Researcher: The target is an imm11 family protein from Paenibacillus: MVWELESNTEGFQTFQLVEFEESSIVFAEMFNGVELISDHKWNPVYVEVADEGMESDYPHFWGSSGVPIVSENAKIILEDVLGNEVEFLPIMLGEKIYYAIHIIKHLDAVDRTKTEFRQLPSGLIVGFKKLHFIQNVIENHNIFKVYLNNNLYGTSIFVSDVLKEIVIKHQLKGFKFKQFS

The starting design is a 93-residue minibinder: RIKKFFRLMRELAKILKEKLKELKENDIEFTDEIKNKLKEEAREFMKKKGVSEEDIEIAMKFIEAFLSIYQEDPDVNIYKLFDEIFYVLFDEL

This is the structural model for those sequences.
């Protein structure tokens, strides 16, 4: 079974890039590729608390919600199950280390004949009213993004039951899992 | 201009989240009347901050899209939806 991964914002802190207005779109676009970011020089990126709240293992990341930010504890717990489907890139909240997740698996996995899209009047897609996957395409993946009309739909993140169960087992905070009907 | 607009929209997202949370906590149904009231409040907020009429009209399209989706699915992740709509609208620009 596949779930949409979301940050739980209720009572939890949220993050933004320190130079948010200048950097956020460029940052998000960097994470939309399939090329390893670590093959190039990575300088730590700095974030700041945008909304105060409880510490989260997965704080909402303003302007780049398709790029998960996870705590060091969550990175340690999740890195084995995520394996080679992601890479982790260090980011800093002051001196405290977090990790941005670059999701490398991009799949042509949406069954467009059974899926109903949520669209703006312009025709631009902003989500799903009803989402169906091509089962053999999503099989054996723990985290991925999907293509729509040959373009990456970069703001939605999909995860397996295996990943969801590990998050719950280790009581990681700030995760939500949405099921499509 | 784009950078100032994103900061404005994030501020609006926080305000809307708090108002929608208050409605849920008081068991108030999200009606078309409430939606229109929130739109009027958002417009007034932007006028008070000195936002240009051109930018207000762009922002109102965003707010209409957001509130219409919330009306269909009140369990939507508000901040994620705001980022999602914002990213899509700015890619169009």

Where does it sit?

Modeller: Its helix 1 lies across the target's F20, E21, W62 and D51, while helix 4 runs from around H60 to L120, L124 and V126. Every structure and binding effect here is computed, not measured.

Researcher: After R10T in helix 1, how well does it bind?

Modeller: Better, by prediction, so this becomes the working design. Arginine hydrogen-bonds to the target's Q16 and leans on W62; threonine rests against F20 instead. A compact residue may suit this aromatic patch. Nearby, the salt bridge to the target's D51 passes from binder K14 to K17.

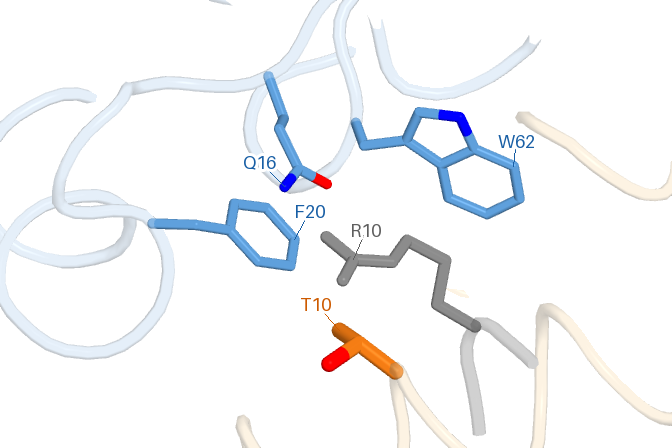
R10T beside the target's Q16, F20 and W62, with the old side chain gray, the new one orange and target residues blue. Only one of the repeated predictions is pictured each time, with dashes for its possible hydrogen bonds; the text goes by what most predictions agree on, which may be fewer bonds.

Researcher: With R7E/K17A/L89I, would it hold the target more firmly?

Modeller: No, less firmly in the model, so we drop them. R7 loses the target's E21, K17 loses D51 and W62, and L89 loses L120. Putting an acid near E21 and removing a salt bridge are plausible costs, but the three mutations can't be separated.

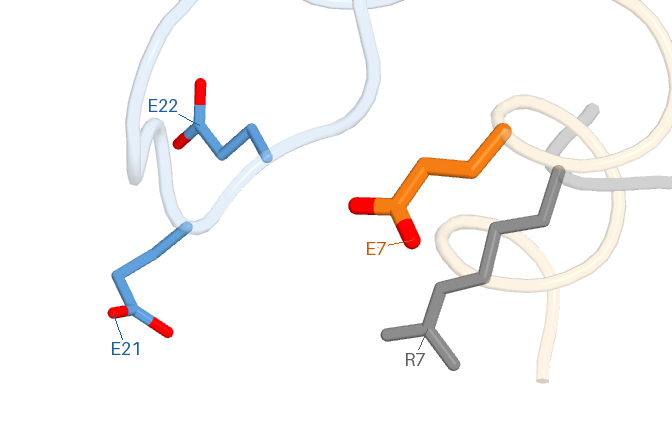
R7E with the target's E21 and E22.

Researcher: Is binding impaired by E18G/V88A?

Modeller: No, it's predicted to be preserved, and the working design stands. Glycine removes an acid close to the target's D51. Alanine only grazes L124 and V126, which valine sits against, while binder I85 picks up V126. Small gains and losses may cancel.

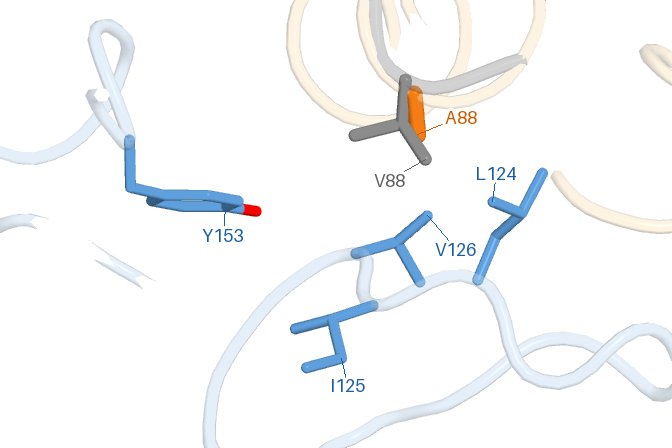
V88A with the target's L124, I125, V126 and Y153.

Researcher: How would you describe the impact of N77K/L89M?

Modeller: Strongly negative, the prediction says, so neither stays. In the loop, lysine trades asparagine's hydrogen bond to the target's E6 for one to the S7 backbone. Methionine still meets L120. The damage may lie elsewhere: binder K17 loses its salt bridge, and D83 its hydrogen bonds to the target's G63 and S64 backbone.

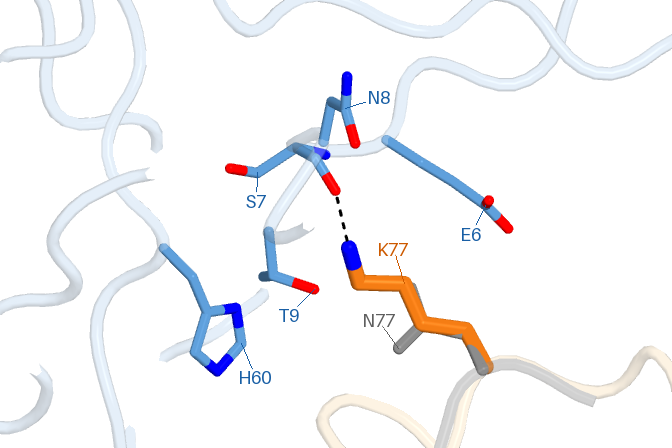
N77K with the target's E6, S7, N8, T9 and H60.

Researcher: How does the binder fare after V76K/Y79F?

Modeller: Probably less well, by the computation, and we leave both out. Phenylalanine keeps tyrosine's contacts with the target's T9, H60 and W62. Lysine, though, brings positive charge near R118, whose salt bridge moves from binder D73 to E72. Repulsion is a reasonable suspect, though the lost hydroxyl could matter too.

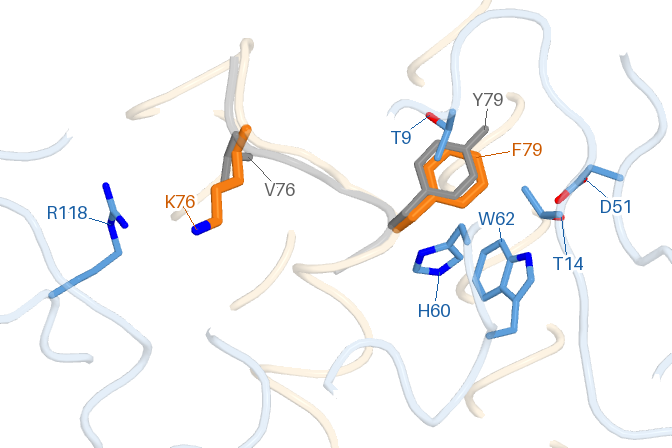
V76K/Y79F with the target's T9, H60, W62 and R118.

Researcher: Would K3M tighten the hold?

Modeller: No, the expected hold is about the same, so lysine stays. It only brushes the target's E21 and E22 here, and methionine's contact with E22 seems to add little.

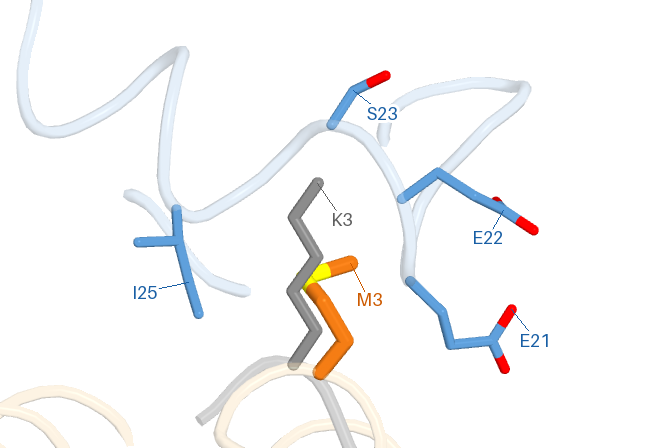
K3M with the target's E21, E22, S23 and I25.

Researcher: Does F6R/K17I/A65L impair binding?

Modeller: Yes, severely in the prediction, and all are discarded. Binder F6 nestles among the target's F20, S24, I25 and G63, whereas arginine keeps only F20. Isoleucine at 17 still touches W62 but cannot pair with D51. Those losses probably outweigh leucine's closer contact with L120.

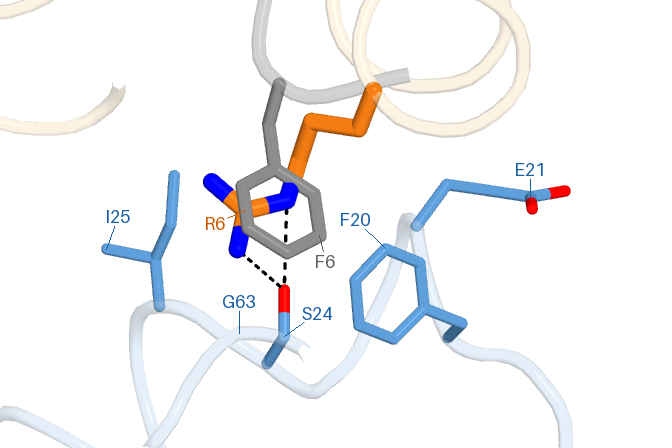
F6R with the target's F20, E21, S24, I25 and G63.

Researcher: What is the impact of I2R/K14R/E84D?

Modeller: Positive, as modelled, and all three enter the working design. R2 keeps isoleucine's contact with the target's I25 and adds a salt bridge to E29. R14, like lysine, engages Q16 and W62. The shorter D84 hydrogen-bonds to both Y153 and T155, where glutamate bonds to Y153 alone. This variant can't apportion the credit.

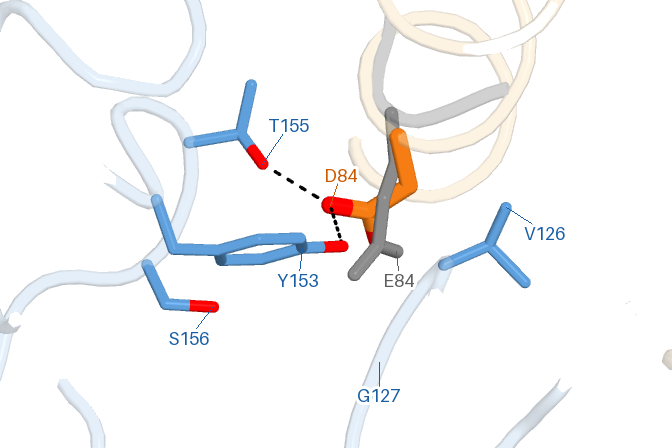
E84D with the target's V126, Y153, T155 and S156.

Researcher: How well does it bind after A13F/K17R?

Modeller: Better, the model predicts, so both are carried forward. Alanine makes no lasting contact, while phenylalanine reaches the target's W62. Arginine preserves lysine's contacts with D51 and W62. Added nonpolar surface against the tryptophan is an appealing explanation, although arginine may contribute.

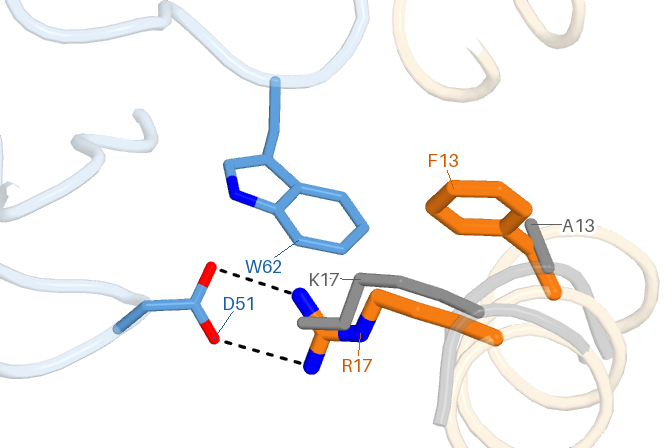
A13F/K17R with the target's D51 and W62.

Researcher: Would R7K make the grip firmer?

Modeller: No, the predicted grip is much as before, and we keep arginine. Lysine still lies against the target's E21 but loses the salt bridge, which suggests that pairing is dispensable.

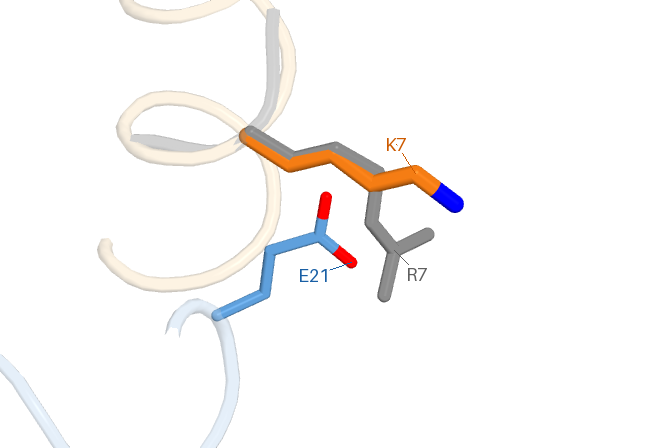
R7K with the target's E21.

Researcher: Is binding harmed by K61E?

Modeller: No, it's expected to be preserved. Neither residue at this helix 3 position holds a contact with the target, which probably explains why reversing the charge matters so little. K61 stays.

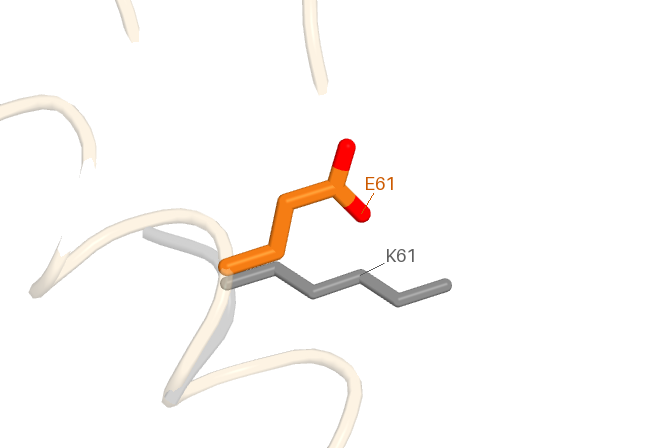
K61E, with no target residue near enough to draw.

Researcher: And the impact of V88A/E92S?

Modeller: Negligible in the prediction, so neither is adopted. Alanine again loosens contact with the target's L124 and V126, and position 92 is out of contact either way. Valine's full bulk appears unnecessary.

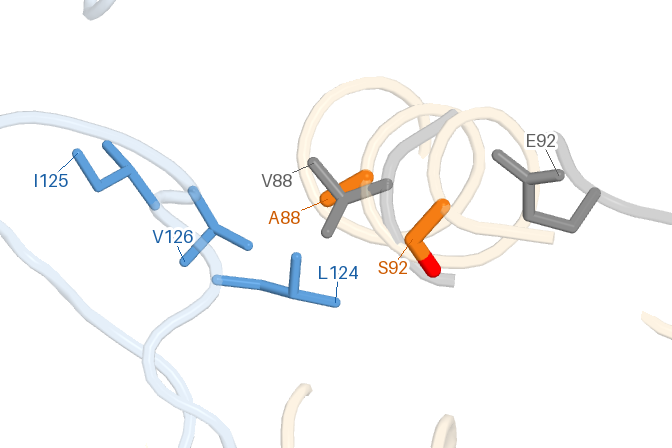
V88A/E92S with the target's L124, I125 and V126.

Researcher: How is binding after K3L/K4R/P74L?

Modeller: Predicted to be about as before, leaving the working design unchanged. K3 now forms a salt bridge and a backbone hydrogen bond with the target's E22; leucine gives those up but lies against E21 and E22, apparently an acceptable exchange. Binder positions 4 and 74 stay out of contact.

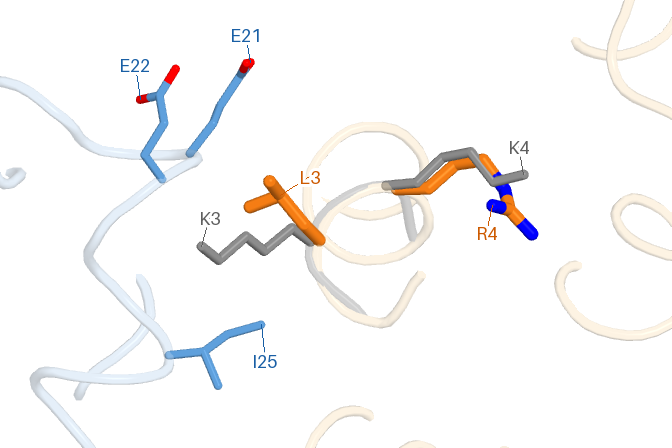
K3L/K4R with the target's E21, E22 and I25.

Researcher: With F13Y, would it hold on more firmly?

Modeller: No, less firmly by prediction, so phenylalanine remains. Both rings meet the target's W62, but binder T10 loses its contact with W62, and D84 its packing against Y153. The hydroxyl may disturb the fit, though the contacts don't show how.

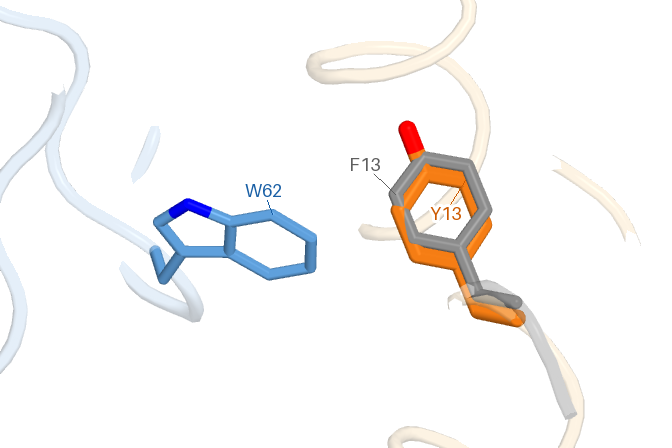
F13Y with the target's W62.

Researcher: Does E72Q/I85L/V88K impair binding?

Modeller: Yes, heavily in the model, and none is kept. Glutamine loses the salt bridge to the target's K129, while leucine retains V126. Lysine at 88 touches more of the target, but sets a charge against the hydrophobic L124, I125 and V126. Since alanine is tolerated there, lysine's charge or length may be the trouble, along with the lost bridge.

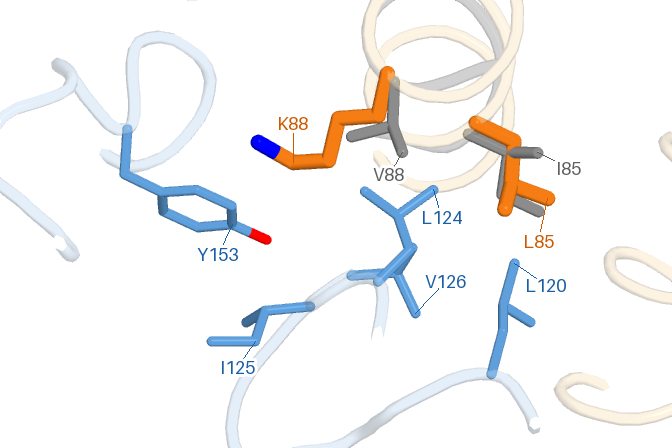
I85L/V88K with the target's L120, L124, I125, V126 and Y153.

Researcher: How would you describe the impact of K3A/F6Y/I69G?

Modeller: Very negative, as computed, so we discard them. The binder shifts on the target. Tyrosine hydrogen-bonds to the target's G63 backbone but leaves E21, S24 and I25. Alanine gives up E22, and glycine nearly loses isoleucine's contact with R118. Position 3 tolerates other replacements, so I suspect 6 or 69 more.

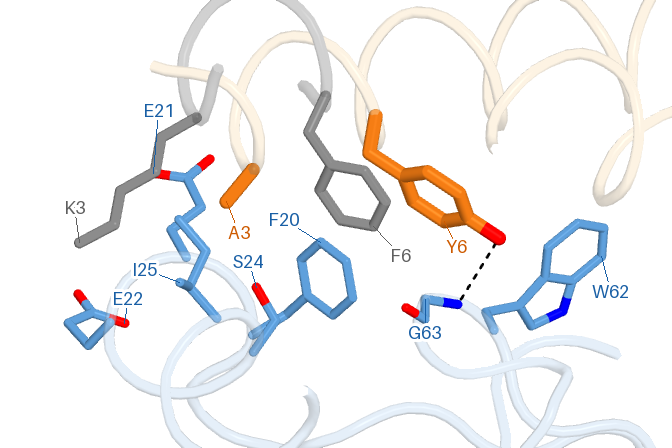
K3A/F6Y with the target's F20, E21, E22, S24, I25, W62 and G63.

Researcher: After A65G, how well does it bind?

Modeller: About as well, the prediction says, and alanine stays. Both residues only skim the target's L120, which binder I85 now reaches, so the methyl group seems to contribute little.

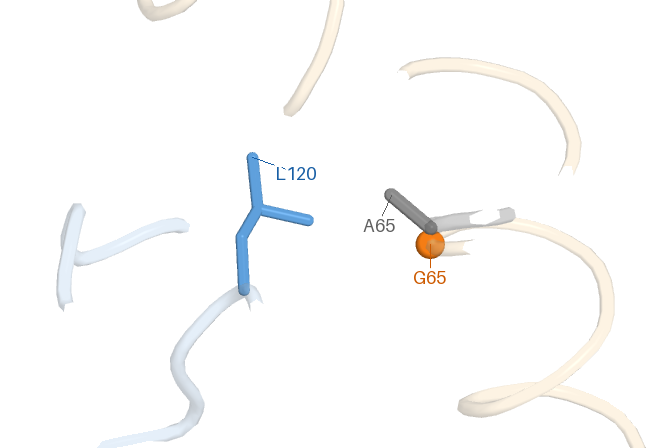
A65G with the target's L120.

Researcher: Would R2Q give a firmer hold?

Modeller: No, the modelled hold is about equal, so we retain arginine. Glutamine loses the salt bridge to the target's E29 and most contact with I25. That hints that the earlier gain from I2R/K14R/E84D owes more to the other two mutations.

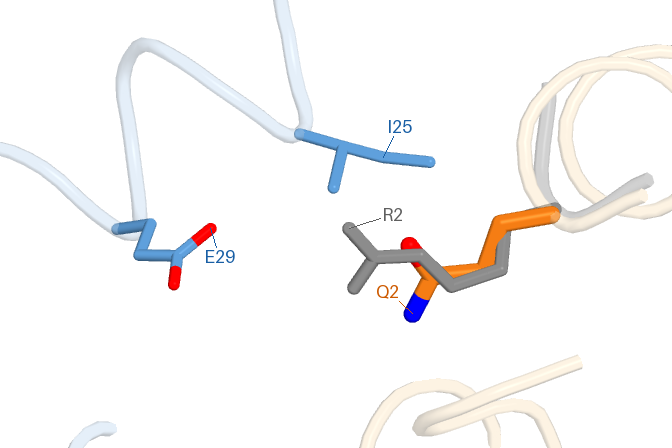
R2Q with the target's I25 and E29.

Researcher: Which design comes out best overall?

Modeller: The one carrying I2R/R10T/A13F/K14R/K17R/E84D: RRKKFFRLMTELFRILREKLKELKENDIEFTDEIKNKLKEEAREFMKKKGVSEEDIEIAMKFIEAFLSIYQEDPDVNIYKLFDDIFYVLFDEL

It is predicted to bind far better than the start, with a confidently modelled interface.

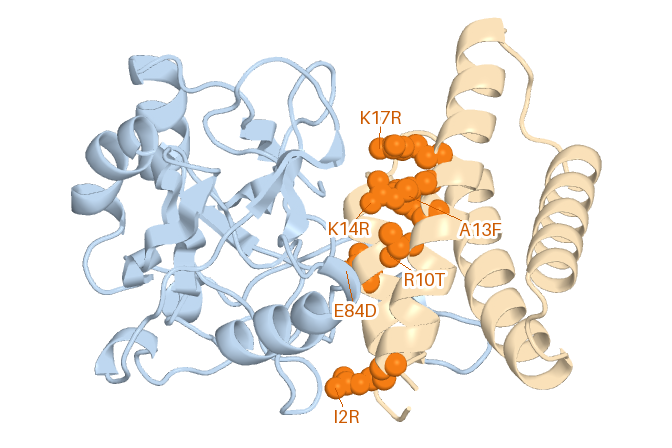
The final complex, with the target pale blue, the binder pale orange and side chains that differ from the start as orange spheres.

Researcher: So what does this target want from a binder?

Modeller: The predictions favor covering its F20 and W62 from helix 1, with phenylalanine at binder positions 6 and 13 and a compact threonine at 10. They also favor arginine at 14 by the target's Q16, and a positive residue at 17 to pair with D51.

On helix 4, the best design sets Y79 against the target's H60 and W62, D83 against the S64 and S65 backbone, and D84 between Y153 and T155. Nonpolar residues at 85, 88 and 89 cover the target's L120, L124 and V126, while the binder's acidic 72 and 73 meet K129 and R118. Binder positions 2, 3, 61 and 65 show some latitude, as does 7 for lysine and 88 for alanine.

The predictions argue against tyrosine at 13. Less certainly, since these come in combined variants, they disfavor replacing F6, removing the charge at 17 or 72, glycine at 69, an acid at 7, N77K/L89M, and lysine at 76 or 88.